# Substitutions in a minibinder against a trichome birefringence-like protein

The target was the trichome birefringence-like C-terminal domain-containing protein from Mesangiospermae, possibly just one domain of it.

Target sequence: MSVEHAYKRAIETVFQWIQSDVNRTKTQIYFRTFAPVHFRGGDWKSGGTCHLETLPELDSSLMPSETWTQFKIFNEVFSSTSLLSQSGAFELQVLNITRMSSRRKDGHASLYYLPPGIGPAPMHRQDCSHWCLPGVPDSWNELLYALFLKRELRS

Starting minibinder: RRDFRRRIRRLLRRLIRRVDRGGHDLGGRQIFDLGVVILIDDDGVVRVVLATFDDDDDFYFYIYTVRS

Predicted starting complex, target first:
């Protein structure tokens, strides 16, 4: 199964569950967009690395395009599932963290995801998908709170 | 509802630490971060919903409550 097909199926499943099982008059619903990966010279299966990325990406010409396929798929599924087509006060709020996080090629655990004393991971098994903590995900959480607070203060 | 908002902030600060941790299972499978849905209800309960696939097309659907 392609990554794109898996993404579409995952989004469809979650939206269908929301429509059937969530009391949308009592619940604020947020979608935090996908987190990018930073493998270089391969992917997770072929020995891709990120341990040499020590700084955020500052050159906008090296940034990924706004045309991430995941955004196209999300928009397609959202339109077809249409949480907004149901009458009511419910809406889905999007926290788009993907572009800002894509600058943080330096934010992953790389070789250093194993417990202290076990040592670094093998060179060909780097973690360029998940994030150091504290780190980039803490900023996502603060932005989510800001969205929540903005809505709370409007009511 | 200053206490309500403060509680939500605490829960949201813990949110990402649980979700971001789930990138590999015990078998070394890659589980991709496809985004997450966060639900915040009137009672201040925060839940996370994630549906994903691993590289063997196994489907995972997670619903869990964020705890302080």
């Amino acid at each position: 199964m392609s990554v794109e097909h898996a993404y579409k199926r995952a989004i469809e499943t979650v939206f269908q569950w929301i429509q059937s099982d969530v009391n949308r008059t009592k619940t604020q619903i947020y979608f935090r967009t996908f987190a990018p990966v930073h493998f270089r010279g391969g992917d997770w299966k072929s020995g891709g690395t990120c341990h040499l990325e020590t700084l955020p990406e500052l050159d906008s010409s090296l940034m990924p395009s706004e045309t991430w396929t995941q955004f196209k798929i999300f928009n397609e599924v959202f339109s077809s599932t249409s949480l907004l087509s149901q009458s009511g006060a419910f809406e889905l709020q999007v926290l788009n963290i993907t572009r800002m996080s894509s600058r943080r090629k330096d934010g992953h655990a790389s070789l250093y995801y194993l417990p202290p004393g076990i040592g670094p991971a093998p060179m060909h098994r780097q973690d360029c998908s998940h994030w150091c903590l504290p780190g980039v995900p803490d900023s996502w959480n603060e932005l989510l709170y800001a969205l929540f607070l903005k809505r709370e203060l409007r009511s | 509802r200053r206490d309500f908002r403060r509680r939500i902030r605490r829960l949201l600060r813990r949110l990402i630490r649980r979700v971001d941790r789930g990138g590999h299972d015990l078998g070394g499978r890659q589980i991709f971060d496809l985004g997450v849905v966060i639900l915040i209800d009137d009672d201040g309960v925060v839940r996370v919903v994630l549906a994903t696939f691993d590289d063997d097309d196994d489907f995972y659907f997670y619903i869990y409550t964020v705890r302080s």

All structures and binding effects below came from computation, not measurement.

Round 1. Ile8Arg with Leu34Val reduced predicted binding, so the starting design remained the baseline. Arg8, in the binder's helix, still packed on target Phe148, and Val34, in its first strand, added target Ala10 and Ile11 to the existing Tyr7 contact. However, the helix lost contacts with target Phe148, Leu149 and Glu142, perhaps because a charge suited that largely hydrophobic face poorly.

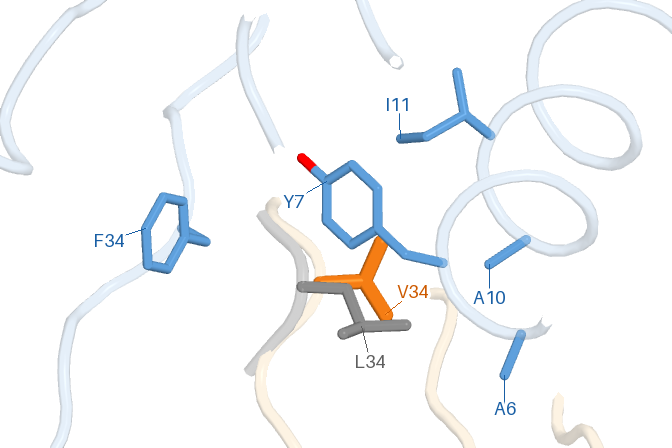
Leu34Val beside target Tyr7, Ala10 and Ile11, with the old side chain gray, the new one orange and target residues blue. Here and below, any dashes link polar atoms that lie close in one sampled model; only those that persist from model to model count as bonds in the text.

Round 2. Leu34Gln and Val36Ala improved predicted binding and were carried forward. Gln34 packed on target Tyr7, as leucine had, and hydrogen-bonded to target Gln70, which a hydrocarbon side chain cannot do. Ala36 kept the backbone pairing with target Arg32 but no longer packed against it. Either the polar contact or relief of crowding could have helped.

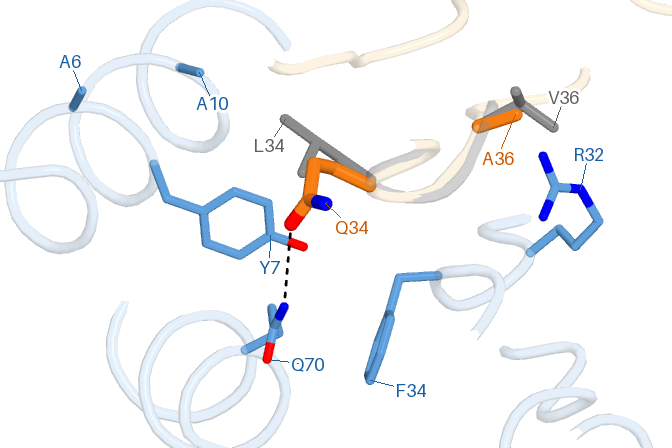
Leu34Gln and Val36Ala with target Tyr7, Arg32 and Gln70.

Round 3. With Asp20His and Gly23Met, predicted affinity increased, and this design became the baseline. Both positions lie late in the helix and had only grazed the target. His20 hydrogen-bonded to the backbone of target Trp131 and packed on Leu133, while Met23 rested on target His130. The larger side chains seemed to fill underused space.

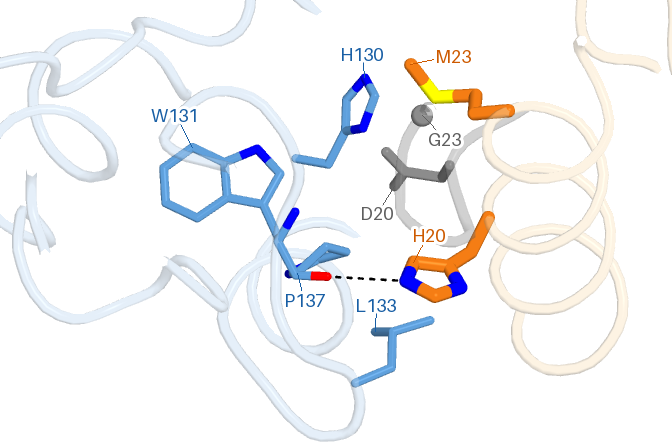
Asp20His and Gly23Met with target His130, Trp131 and Leu133.

Round 4. Ile8Val, Ile16Gln and Phe32Gln left predicted binding essentially unchanged and were not kept. Val8 still reached target Phe148. In the helix, Gln16 retained isoleucine's packing on target Pro137 and Asn141 and added hydrogen bonds to Asp138. In the first strand, Gln32 lost the ring's contacts with target Trp44 and Ser129. Gain and loss may have cancelled.

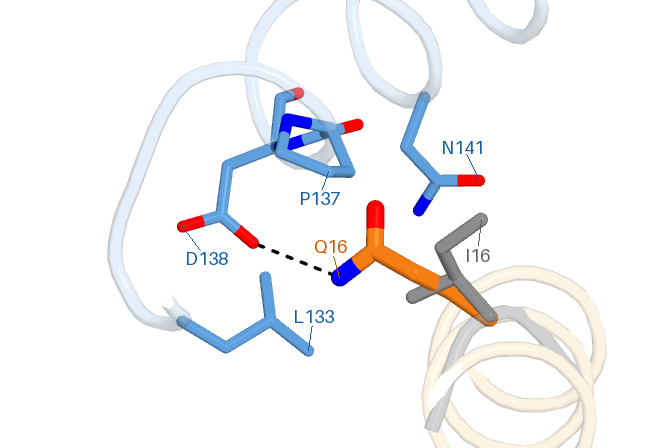
Ile16Gln among target Pro137, Asp138 and Asn141.

Round 5. Val19Ala, Gly27Arg and Phe53Arg were computed to be unfavorable, and the baseline stood. Binder positions 19 and 27 had no stable target contact before or after. Phe53, in the second strand, had covered target Val3, Ala6 and Tyr7, whereas arginine only brushed Val3. That lost packing was the visible cost, but round 8 cast doubt on it as the whole explanation.

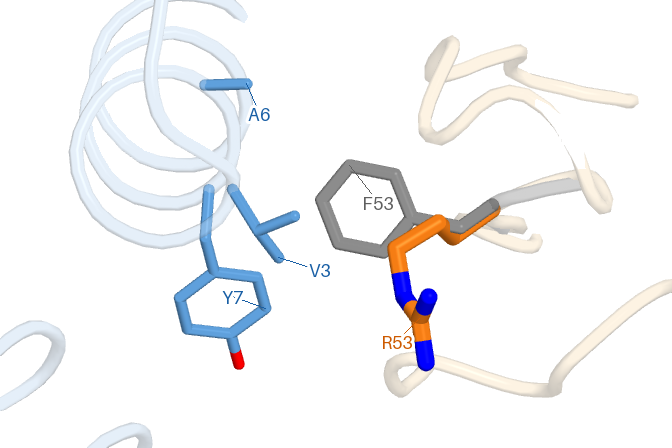
Phe53Arg near target Val3, Ala6 and Tyr7.

Round 6. Phe4Tyr and Leu12Tyr decreased predicted affinity and were dropped. Tyr4 kept the contact with target Phe148. Leu12, midway along the helix, had packed on target Leu144 and Tyr145 and made a backbone hydrogen bond to Asn141. Tyrosine lay against target Arg32 and Asn141 instead, suggesting that its ring did not fit leucine's site.

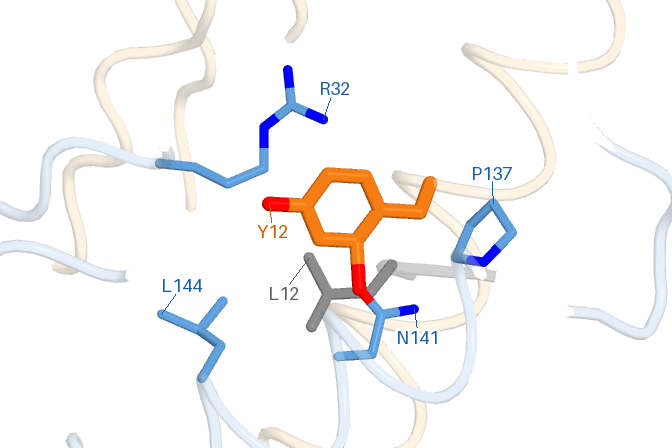
Leu12Tyr near target Arg32, Asn141 and Leu144, with the old binder overlaid on the new pose.

Round 7. Leu12Gln and Asp33Met sharply reduced predicted binding, leaving the baseline in place. The binder shifted, and polar Gln12 left target Leu144 and Tyr145 for Leu133 and Pro137. In the first strand, Asp33 had formed a salt bridge with target Arg32 and paired with the backbone of Ala35; uncharged methionine held no lasting contact. Two likely anchors went together, so neither could be blamed alone.

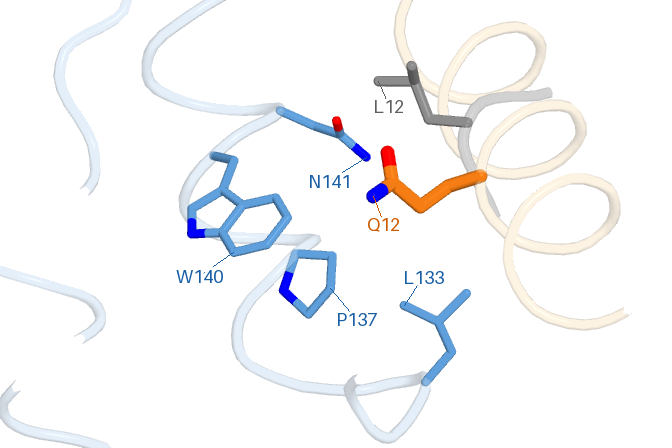
Leu12Gln near target Leu133, Pro137 and Asn141, with the old binder overlaid on the new pose.

Round 8. After Phe53Gln and Phe61Tyr, predicted affinity was about the same, and neither was retained. Gln53 gave up nearly all the packing on target Val3, Ala6 and Tyr7. Tyr61, in the third strand, stayed on target Ala10 and Val14 and added a hydrogen bond to the Ala10 backbone. That bond, with binder Phe59 now covering target Val3 and Ala6, may have compensated.

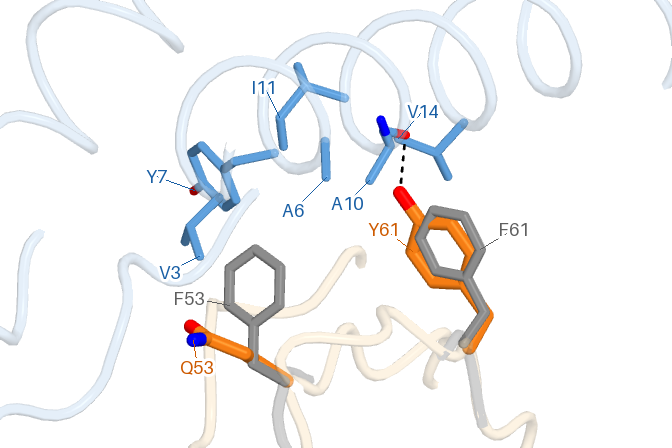
Phe61Tyr and Phe53Gln along target Val3, Ala6, Tyr7, Ala10 and Val14.

Round 9. Arg1Glu with Leu12Arg was computed to be strongly unfavorable and was discarded. Reversing the charge at the binder's N-terminus removed a salt bridge to target Glu152. Arg12 found no stable partner, consistent with a charged group suiting leucine's hydrophobic site poorly. Binder Arg5 also lost target Tyr145, Phe148 and Leu149.

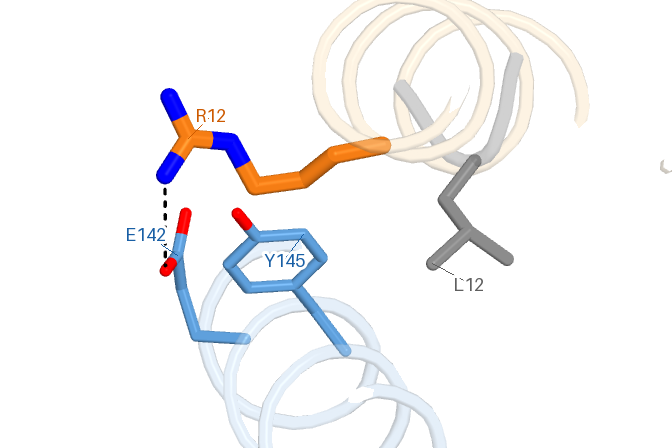
Leu12Arg near target Glu142 and Tyr145, with the old binder overlaid on the new pose.

Round 10. Leu12Ala and Gly35Ile brought a large decrease in predicted affinity, so the baseline was kept. Ala12 lost all of leucine's contacts, probably being too short. In the first strand, Ile35 packed on target Tyr7, Ala10, Ile11 and Phe31, where glycine had made little contact. The binder shifted, however, and its Arg5 came away from the target; the added bulk may have contributed.

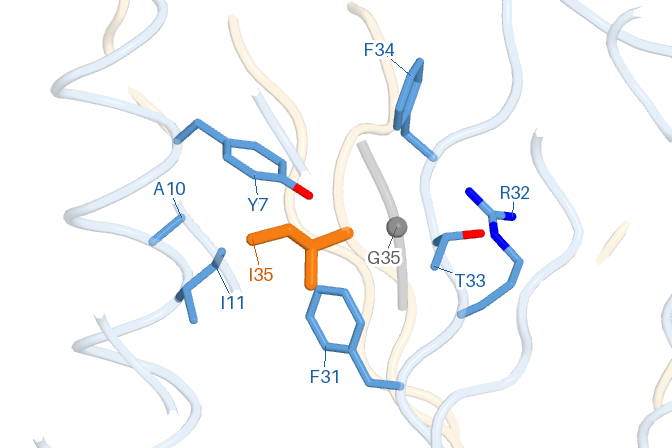
Gly35Ile against target Tyr7, Ala10, Ile11 and Phe31.

Round 11. His20Asp and Ala36Val, both returns to starting residues, greatly reduced predicted binding and were not adopted. Asp20 touched target Leu133 but lacked histidine's hydrogen bond to the Trp131 backbone. Val36 packed on target Arg32 again, while binder Leu12 lost its bond to target Asn141. This supported His20 and Ala36 as a pair without separating them.

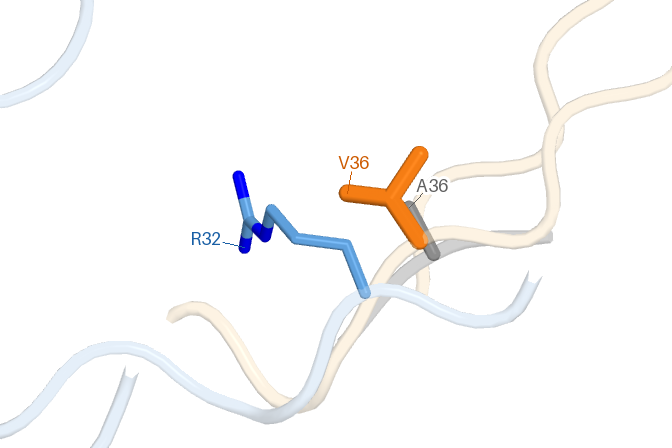
Ala36Val beside target Arg32.

Round 12. Arg17His, Phe32Glu and Ala36His were computed to be highly unfavorable, and the baseline held. In the helix, His17 kept target Leu133 but lost arginine's salt bridge to Asp138. Glu32 lost target Trp44 and Ser129. His36 packed on target Arg32, as valine had, again hinting that bulk there did not help.

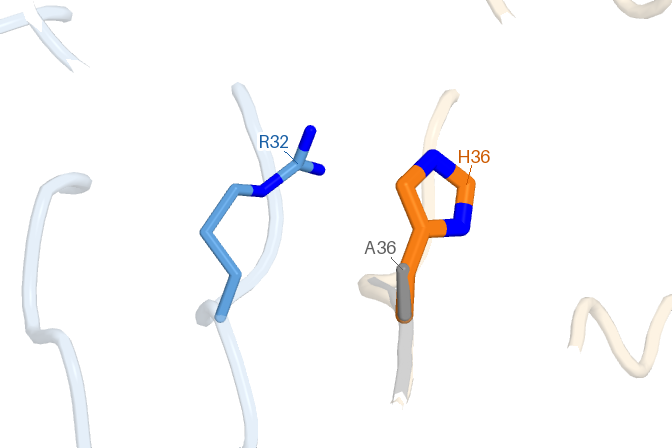
Ala36His beside target Arg32.

Round 13. With Arg17Tyr, Ile31Gln and Gln34Leu, predicted affinity decreased, and all three were set aside. Tyr17 replaced the salt bridge to target Asp138 with packing and a hydrogen bond. Loop residue Gln31 kept isoleucine's backbone bond to target His130. Leu34 stayed on target Tyr7 but could not bond to Gln70. Either diminished polar interaction might have mattered.

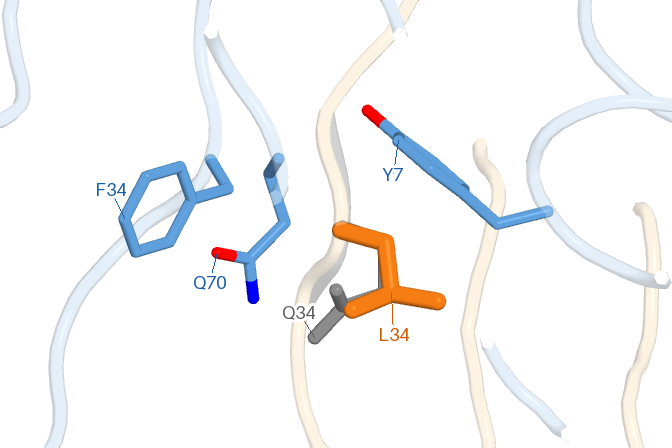
Gln34Leu with target Tyr7 and Gln70.

Round 14. Leu12Ile, Arg13Met and Ile38Met reduced predicted binding and were not carried forward. Ile12 preserved leucine's contacts, and neighboring Met13 packed on target Asn141 and Glu142, where arginine had only skimmed Asn141. Met38, in the first strand, retained backbone pairing with target Tyr30 and packing on Leu144. The contacts did not explain the decline.

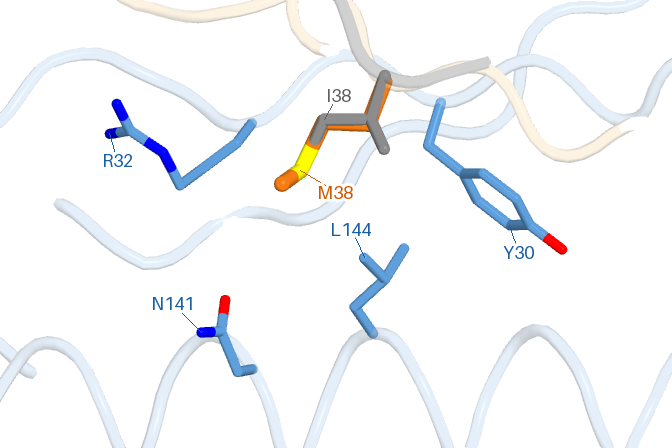
Ile38Met with target Tyr30 and Leu144.

Round 15. Arg5Phe, Ile16Gln and Asp55Ala improved predicted binding and formed the new baseline. Early in the helix, Phe5 kept arginine's contacts with target Tyr145, Phe148, Leu149 and Glu152 and added Leu153, plausibly a better match for this mostly hydrophobic patch. Gln16 gained hydrogen bonds to target Asp138 and the Pro137 backbone. Loop residue Ala55 packed on target Trp44, as aspartate had. Gln16 had also appeared in the neutral round 4, and no substitution could be credited alone.

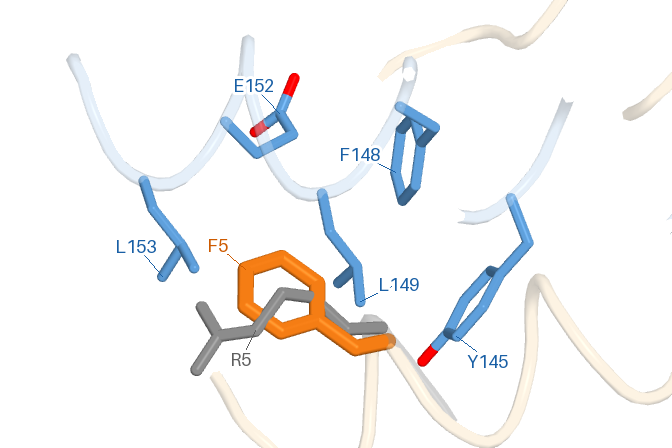
Arg5Phe against target Tyr145, Phe148, Leu149, Glu152 and Leu153.

Round 16. Gln16Leu and Gln34Ala were computed to be unfavorable, so both glutamines stayed. Leu16 preserved packing but lost the hydrogen bonds to target Pro137 and Asp138. Ala34 scarcely reached target Tyr7 and lost Gln70. Both sites appeared to suit an amide that could pack and hydrogen-bond at once.

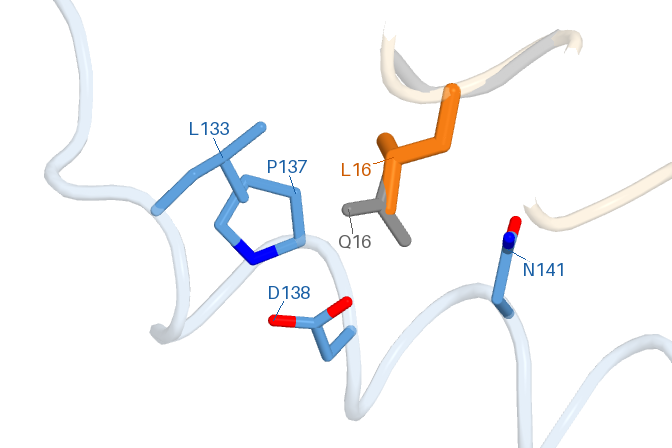
Gln16Leu among target Leu133, Pro137, Asp138 and Asn141.

Round 17. Leu12Ala, His20Arg and Phe61Ala lowered predicted affinity steeply, and the baseline was retained. Ala12 only grazed target Asn141, and Ala61 lost target Ala10 and Val14. Arg20 lay on target His130, giving up histidine's contacts with Trp131 and Leu133. Shrinking two hydrophobic side chains probably compounded that loss.

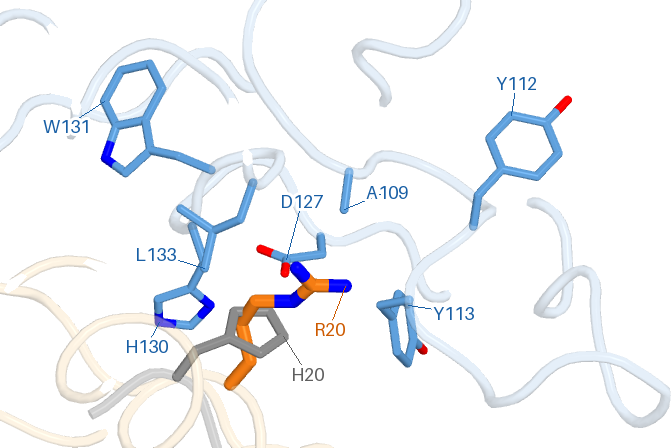
His20Arg near target His130, Trp131 and Leu133, with the old binder overlaid on the new pose.

The best design came from round 15 and carried Arg5Phe, Ile16Gln, Asp20His, Gly23Met, Leu34Gln, Val36Ala and Asp55Ala. Its predicted binding was far better than the starting design's, and its interface was modelled with confidence.

Final minibinder: RRDFFRRIRRLLRRLQRRVHRGMHDLGGRQIFDQGAVILIDDDGVVRVVLATFDADDDFYFYIYTVRS

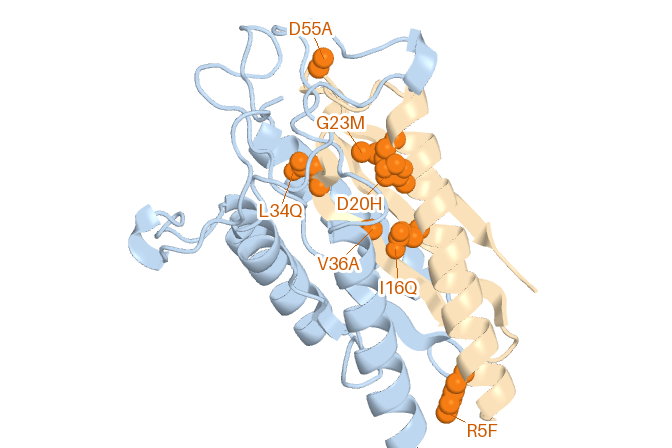
The final complex, with the target pale blue, the binder pale orange and side chains that differ from the start as orange spheres.

For this target, the predictions favored a helix with a hydrophobic face: binder Phe4, Phe5 and Ile8 around target Phe148, and Leu12 on target Leu144 and Tyr145. Every design replacing Leu12 fared worse, though always with other substitutions present. Farther along, they favored hydrogen-bonding side chains, with Gln16 at target Asp138 and His20 at the Trp131 backbone, plus Met23 packing on target His130.

They also favored a strand pairing through binder positions 36, 38, 40 and 42 with the backbone of target Arg32, Tyr30, Gln28 and Lys26. The preferred side chains nearby were aromatic Phe32 on target Trp44, acidic Asp33 at target Arg32, polar Gln34 reaching target Gln70, and small residues at binder 35 and 36. An aromatic ring at binder 61 suited target Ala10 and Val14. Since substitutions always came in groups, these preferences remained inferences. The predictions argued against charged, polar, tiny or aromatic residues at binder 12, bulk at 35 or 36, and giving up hydrogen bonds for packing alone.